# Antibody Fv design against Conger conger galectin

Target, galectin from Conger conger: MTVEFKNMSFKSGMELKVTGSPNKNASRFVIEVRESDENIALHFTPTFCGVIIMNSMKDGVWGEEVRSSHFPYQCLQEFVVTITFTDTAFYINLHDGHMLEFPNRLQKMRYDFIKIFDDVKVNGMDMK

Starting Fv, numbered sequentially along its heavy (HC) and light (LC) chains: VH: QVQLVQSGGEVKKPGASVKVSCKASGYTFTSQPVSWVRQAPGQGLEWMGWIFALLGWTNYEQKFQGRVTMTTDTSTGTAYMELRSLTSDDTAVYYCARDLERDVAATIQSAMDVWGQGTTVTVSS VL: DIQLTQSPDSLAVSLGERATINCKSSQSLLLNSNGKNVLAWYQQKPGQPPKLLIYWASTRASGVPDRFSGSGSGTDFTLTISSLQAEDVAVYYCQQYYSGKYTFGGGTKVDIK

Predicted starting complex, target first:
């Protein structure tokens, strides 16, 4: 499934809350906070081999991966993830008591584009 | 140096609330979580929850969910733990502790390298 | 929840001798991404707050004497005091920070024989 949200005006200090369910036999799913197709501030990828991979893209070039082997996802089981950011970093609340940090390499204070895709059903999205 | 200084001991009656303060100094208060850990007389350590002051995020141990509220005042670098509906089973020393500075891992949570001196709370009828 | 079981509950060791404390976890604490075990050891002397000794299962915290060492991986971990000193009389706790909810072992009391 691919879901795109445009004109989101996701500003530093706001919280993006995504509720979803991974598909049966999911391989991965992706949540992206983006400026454009070539400029991705956060590429957040739970992979069902048991690792979360995070990266960024600047002018079409992927940066250095950051990995976490903490993996709270199960196929068909609803999850919640909350994303926020500052001028220096993204913070991701996994809602199992675990939190992740990833650098804000594009250094923008606003991102207008959210994309959620691959092996996931999006059940809801809130931004505050 | 890095310090956590807690408020003084308190005596409470069953059904009351207690609010313990923990003033941080010598580091960036918002950059690491603060945990609250208690120890009943002659017993081991029991983790109650943590608060991440930068974002106001909290995580409470299930046992305390609904009875505990953790807050911060970032202007003074102070963490607070309020425990409501006290019983004699809540008689303990209450500690605040901060997480060790993060290394190469993406994970924010870590071991607790700096501890407050403890606050004795006594609940008696 | 991750449960930690310490053994023994108490031990008495002669001055200068080795003390060995075990901690067993109900599930693996090994992070596959970096090969590190997410376990800490604390020392608590009477009337004092806990003091961090070891994190990442085997890394000594700043200012901790060389006689303290941590070892183990996965579910089985050990704190070793190579030559027990009088000031090492304390209760020792293991603690996991692998999950977002921290848990402690039940503690091991170390005394001088």
């Amino acid at each position: 499934m691919t879901v795109e949200f445009k004109n989101m005006s996701f500003k530093s200090g706001m919280e993006l809350k995504v509720t979803g369910s991974p598909n049966k036999n999911a391989s991965r799913f992706v949540i992206e906070v983006r400026e454009s197709d070539e400029n991705i501030a956060l590429h957040f990828t739970p992979t069902f081999c048991g690792v979360i991979i995070m990266n960024s893209m600047k002018d079409g070039v992927w940066g250095e991966e950051v990995r976490s082997s903490h993996f709270p996802y199960q196929c068909l089981q609803e999850f919640v993830v909350t994303i926020t950011f500052t001028d220096t970093a993204f913070y991701i609340n996994l809602h199992d008591g675990h939190m992740l940090e990833f650098p804000n390499r594009l250094q923008k204070m606003r991102y207008d584009f959210i994309k959620i895709f691959d092996d996931v059903k999006v059940n809801g999205m809130d931004m505050k | 140096q890095v310090q956590l200084v807690q408020s003084g001991g308190e005596v409470k009656k069953p059904g009351a609330s207690v609010k313990v303060s923990c003033k941080a100094s010598g580091y960036t208060f918002t950059s690491q979580p603060v945990s609250w850990v208690r120890q009943a007389p002659g017993q081991g350590l029991e983790w109650m929850g943590w608060i991440f002051a930068l974002l106001g995020w909290t995580n409470y141990e299930q046992k305390f969910q609904g009875r505990v509220t953790m807050t911060t005042d970032t202007s003074t670098g102070t963490a607070y733990m309020e425990l409501r509906s006290l019983t004699s089973d809540d008689t303990a020393v209450y500690y605040c502790a901060r997480d060790l500075e993060r290394d190469v891992a993406a994970t924010i949570q870590s071991a607790m390298d700096v501890w407050g001196q403890g606050t004795t709370v006594t609940v008696s009828s | 929840d991750i449960q930690l079981t310490q053994s023994p509950d108490s031990l008495a060791v002669s001055l200068g001798e080795r003390a060995t404390i075990n901690c067993k976890s109900s599930q693996s604490l090994l992070l596959n991404s970096n090969g590190k075990n997410v376990l800490a050891w604390y020392q608590q002397k009477p009337g004092q707050p806990p003091k961090l000794l070891i994190y990442w299962a085997s890394t000594r915290a700043s200012g901790v004497p060389d006689r303290f060492s941590g070892s183990g991986s996965g579910t089985d971990f050990t704190l070793t005091i190579s030559s027990l000193q009088a000031e090492d009389v304390a209760v020792y706790y293991c603690q996991q920070y692998y999950s977002g909810k921290y848990t402690f072992g039940g503690g091991t009391k170390v005394d001088i024989k």

All structures and binding effects described here were predicted by calculation, and none was measured.

## CDR-L1 and the target's Ser69 loop

The first candidate combined LC N32F and LC S33V. LC Asn32 had only grazed the target's Ser69, and LC Ser33 had grazed Arg67 and Ser69. The pair was predicted to stabilize the complex and became the reference. LC Phe32 rested against Val51 and Ser69, LC Val33 lay along Arg67, Ser68 and Ser69, and both made backbone hydrogen bonds to Ser69. The nonpolar side chains probably covered this surface better, although their separate contributions were unknown.

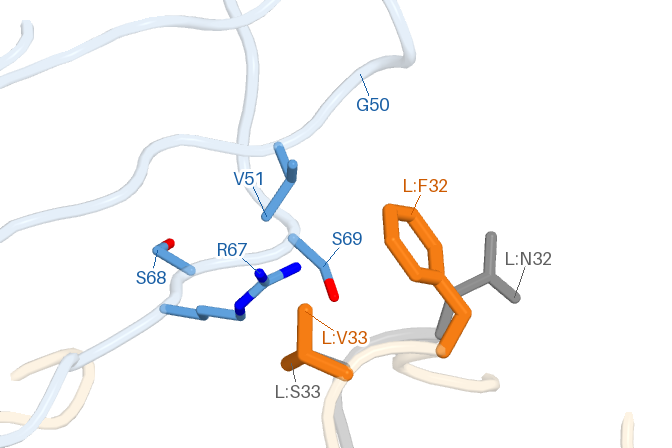
LC N32F and LC S33V (old side chains gray, new ones orange) beside target Val51 and Arg67 to Ser69 (blue). Each close-up shows one of several predicted models, with close polar atoms joined by dashes; the discussion ignores those that don't recur across predictions.

## CDR-H3, CDR-L3 and the target's Asp96–Glu101 segment

HC I108F replaced an isoleucine that packed against target Tyr91, Met99, Leu100 and Glu101, with a main-chain hydrogen bond to Met99. It was predicted to be tolerated, without improving on the reference. The phenylalanine kept all these contacts, suggesting room for either hydrophobic shape.

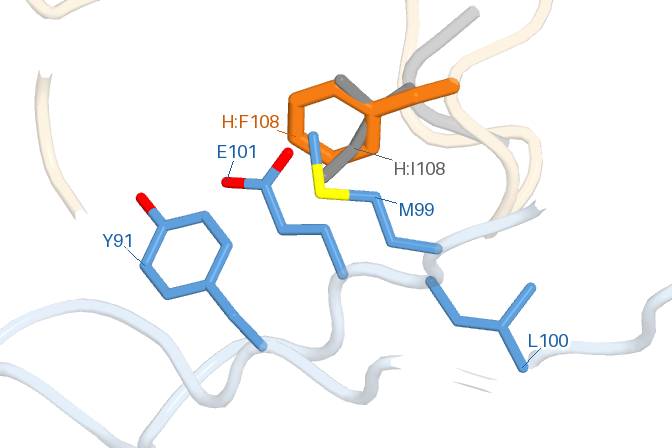
HC I108F with target Tyr91 and Met99 to Glu101.

LC Y98F and LC G100A altered two residues that each made a backbone hydrogen bond to target His98. The calculation was indifferent to the pair, so the reference stood. LC Ala100 kept its bond and packed against Gly97 and His98, while LC Phe98 only brushed His98. A methyl group apparently fitted at LC position 100.

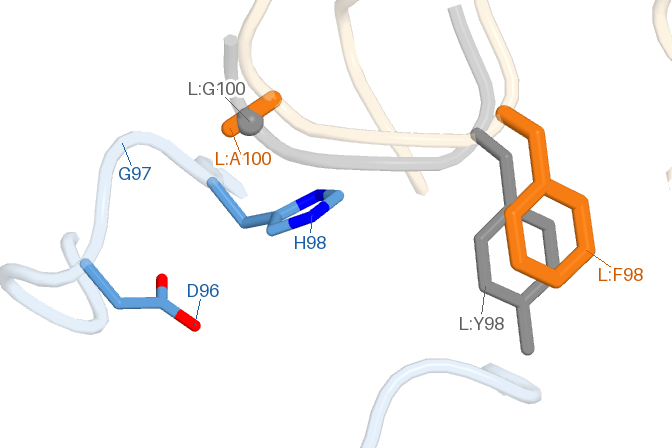
LC Y98F and LC G100A with target Asp96 to His98.

The next candidate joined HC L54Y, at a leucine touching target Tyr91, with LC G100S, at the glycine bonded to His98. It was strongly disfavored by the calculation. HC Tyr54 reached Thr86 as well as Tyr91. LC Ser100 lay against Asp96 to His98 and bonded to the Asp96 backbone, but the His98 bond disappeared, as did the CDR-L1 backbone bonds to Ser69. The light chain may have shifted, though either change could have been responsible.

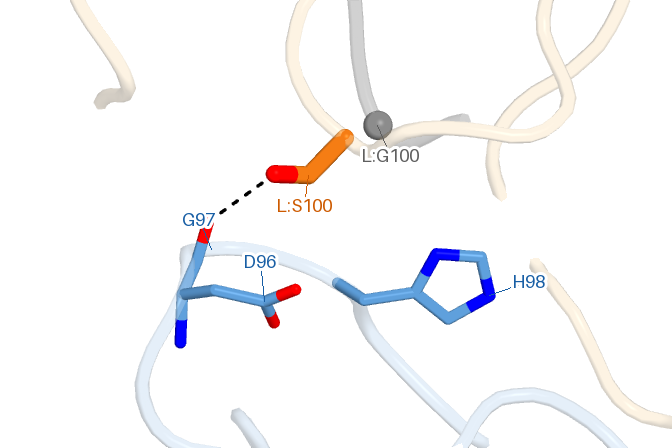
LC G100S with target Asp96 to His98.

HC Q109K was paired with LC F32V. The glutamine had bonded to the backbone of target Gly97 and touched His98, and the phenylalanine had covered Val51 and Ser69. Together the changes were predicted to be damaging. Both new residues made only glancing contact, and CDR-L1 lost its backbone bonds to Ser69. Lysine probably could not reproduce the amide's geometry, and valine may have been too short to reach Val51.

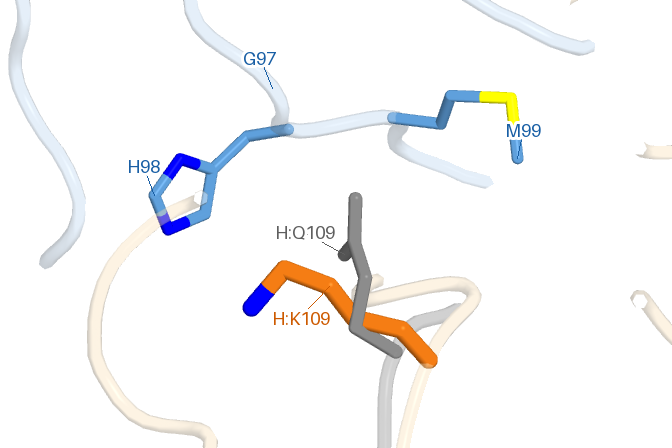
HC Q109K with target Gly97 to Met99.

## CDR-H2 and the light-chain loops

In CDR-H2, HC F52L and HC L55I changed a phenylalanine lying against target Tyr91 and Met99 and a leucine lying against Thr84 and Tyr91. The calculation disfavored this candidate. HC Ile55 kept both partners, whereas HC Leu52 no longer reached Met99. Losing the ring's coverage was a plausible cause, but neither change was tested alone.

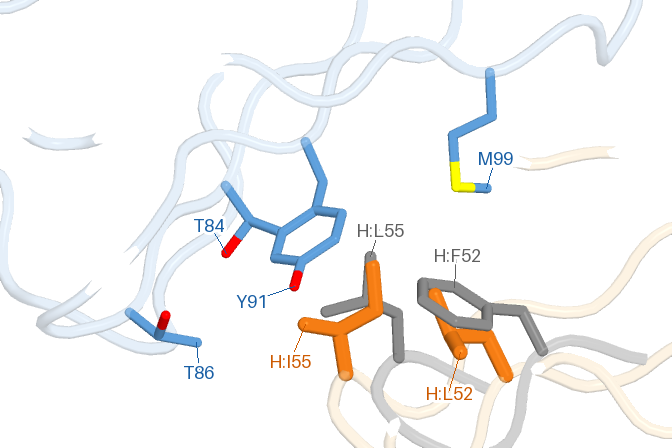
HC F52L and HC L55I with target Thr84, Tyr91 and Met99.

LC G100N, made alone, replaced the glycine whose backbone bonded to target His98. It was predicted to destabilize the complex. The asparagine bonded to the Asp96 backbone instead and touched Gly97 and His98, while HC Gln109 lost its hold on those two residues and HC Phe52 left Met99. The added bulk seemed to disturb the neighboring heavy-chain contacts.

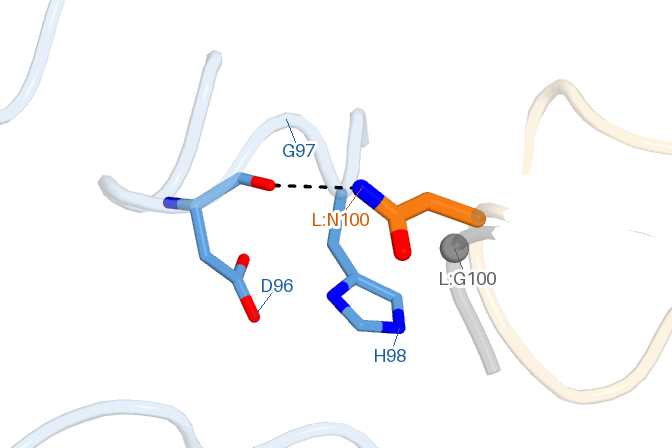
LC G100N with target Asp96 to His98.

Another candidate combined LC G100D, at the same glycine, with LC L31M, at a leucine resting on target Ser69. The predicted damage was large. LC Met31 scarcely reached Ser69, and LC Asp100 sat close to the target's Asp96. The light chain's backbone bonds to Ser69 and His98 were lost. Repulsion between the carboxylates probably added to the cost of crowding.

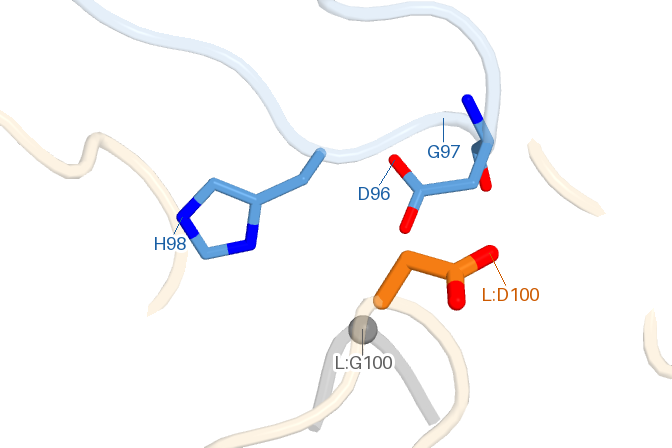
LC G100D with target Asp96 to His98.

LC L31D put an acidic residue in place of that leucine on target Ser69. The change was predicted to be advantageous and was carried into the reference. The aspartate hydrogen-bonded to Ser69, although LC Phe32 and LC Val33 gave up their backbone bonds to it. A polar partner plausibly suited the serine better than leucine had.

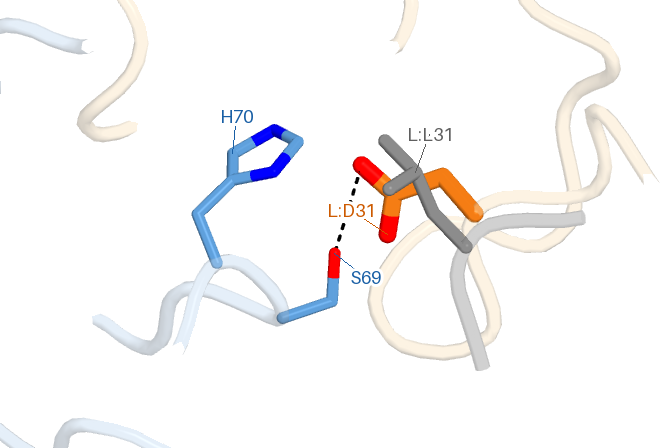
LC L31D with target Ser69 and His70.

## The central patch and its edges

HC V104N, at a position without steady target contact, was tried with HC I108F, at the isoleucine spanning target Tyr91 and Met99 to Glu101. The pair was predicted to be tolerated and was not kept. HC Asn104 also stayed clear of the target, and HC Phe108 again reproduced the isoleucine's contacts, so the ring appeared to add little.

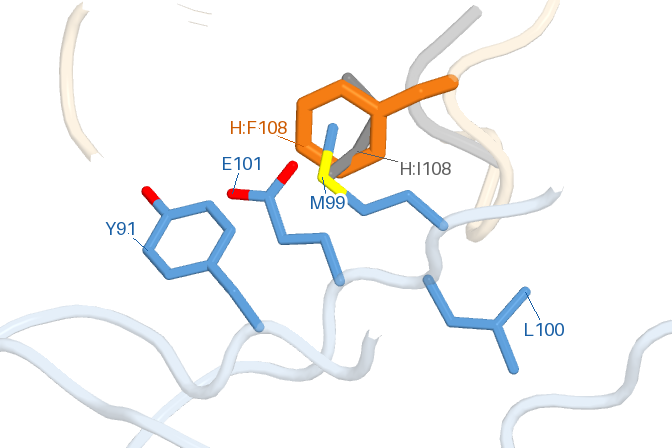
HC I108F with target Tyr91 and Met99 to Glu101.

LC Y98F was then tested alone. In the current reference, the tyrosine touched target His70 besides making its backbone bond to His98. The calculation rated the candidate about level, leaving the reference in place. Phenylalanine kept the bond but lost the His70 contact, which suggested that the hydroxyl was dispensable.

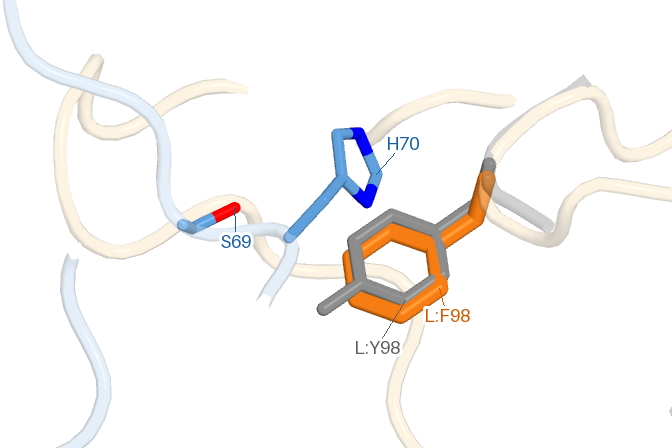
LC Y98F with target Ser69 and His70.

HC W57F changed a tryptophan that hydrogen-bonded to target Glu15 and packed across Thr84, Tyr91, Ile92, Asn93 and Met99. This was predicted to destabilize the complex severely. The phenylalanine touched Glu15, Thr82, Asn93 and Met99, but lost the hydrogen bond and the contacts with Thr84, Tyr91 and Ile92. The site probably needed both the indole's breadth and its NH donor.

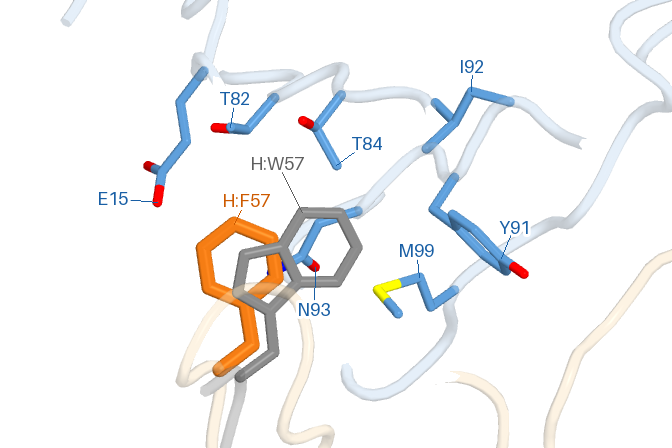
HC W57F with target Glu15, Thr84, Tyr91 to Asn93 and Met99.

HC A106G and LC D31S replaced an alanine with a main-chain bond to target Glu101 and the aspartate bonded to Ser69. The combination was disfavored by the calculation. Both bonds survived, so the contacts did not explain the result. Greater flexibility in CDR-H3 or a weaker, uncharged bond to Ser69 might have contributed.

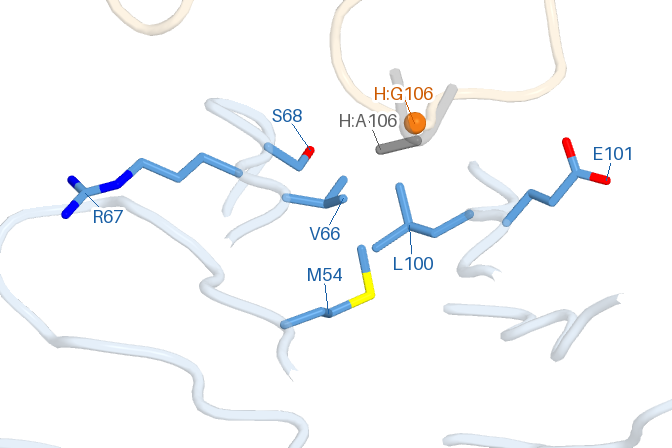
HC A106G with target Met54, Val66 to Ser68, Leu100 and Glu101.

LC V33Q and LC G100L enlarged the valine lying along target Arg67 to Ser69 and the glycine bonded to His98. They were predicted to be highly damaging. LC Gln33 lost Ser69, and LC Leu100 pressed against Gly97 to Met99 without the His98 bond. As with asparagine at LC position 100, HC Phe52 left Met99 and HC Gln109 lost its Gly97 bond. Crowding was again a likely factor, though the glutamine's share was unresolved.

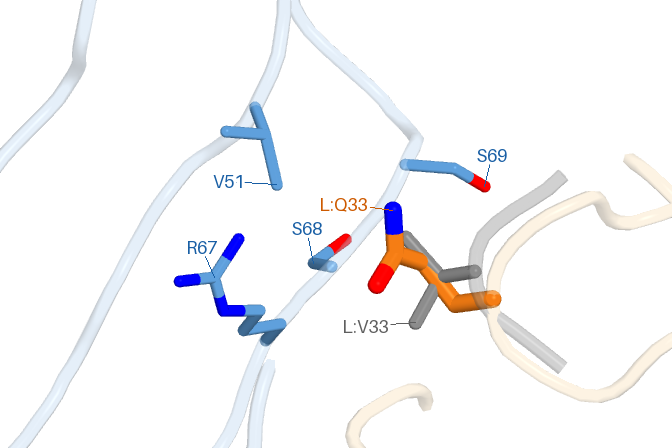
LC V33Q with target Val51 and Arg67 to Ser69.

HC A106P changed the alanine bonded to target Glu101, and came with HC S110N, at a serine without steady target contact. The calculation favored the pair, which became the reference. The proline kept the main-chain bond and packed against Met54, Val66, Arg67, Ser68 and Leu100, while HC Asn110 stayed off the target. HC Ile108 and HC Gln109 lost their bonds to the Met99 backbone. Filling a largely nonpolar patch and stiffening the loop may have outweighed that loss, although the proline was never tested alone.

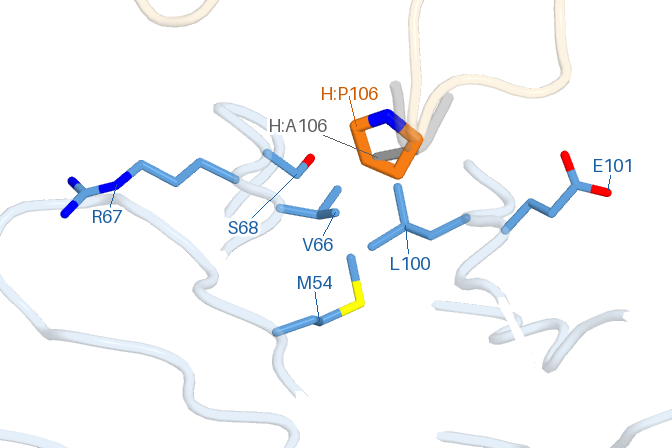
HC A106P with target Met54, Val66 to Ser68, Leu100 and Glu101.

## The whole interface

The best design carried LC L31D, N32F and S33V together with HC A106P and S110N. It was predicted to bind far better than the start, and its modelled interface was of high confidence.

Final sequences: VH: QVQLVQSGGEVKKPGASVKVSCKASGYTFTSQPVSWVRQAPGQGLEWMGWIFALLGWTNYEQKFQGRVTMTTDTSTGTAYMELRSLTSDDTAVYYCARDLERDVAPTIQNAMDVWGQGTTVTVSS VL: DIQLTQSPDSLAVSLGERATINCKSSQSLLDFVNGKNVLAWYQQKPGQPPKLLIYWASTRASGVPDRFSGSGSGTDFTLTISSLQAEDVAVYYCQQYYSGKYTFGGGTKVDIK

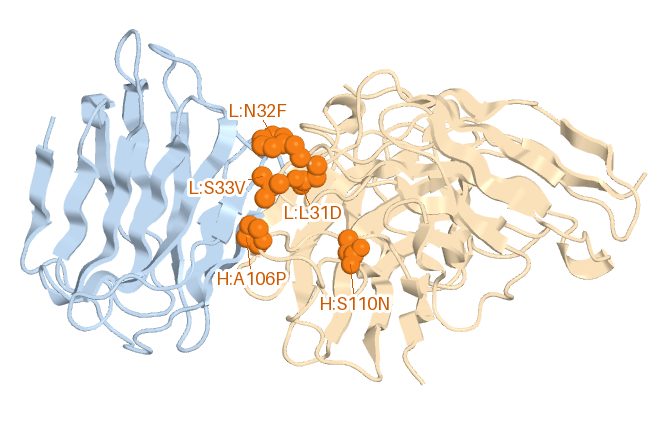
The final complex, with the target pale blue, the binder pale orange and side chains differing from the start as orange spheres.

The predictions favored a hydrophobic core over the target's Tyr91 and Met99. Tryptophan at HC 57, which also bonded to Glu15, was the clearest requirement. The core also held phenylalanine at HC 52 and accepted isoleucine or phenylalanine at HC 108. Nearby, the best design placed proline at HC 106 against target Met54, Val66 and Leu100, and retained HC Arg102 in a salt bridge with Glu101 and HC Gln109 bonded to the Gly97 backbone.

Around target Ser69, the calculation preferred aspartate at LC 31 followed by nonpolar residues, phenylalanine at LC 32 and valine at LC 33. Beside target His98, it accepted tyrosine or phenylalanine at LC 98, but only glycine or alanine among the residues tried at LC 100. The predictions argued against bulk at that position, negative charge next to target Asp96, and smaller replacements for the CDR-H2 aromatics.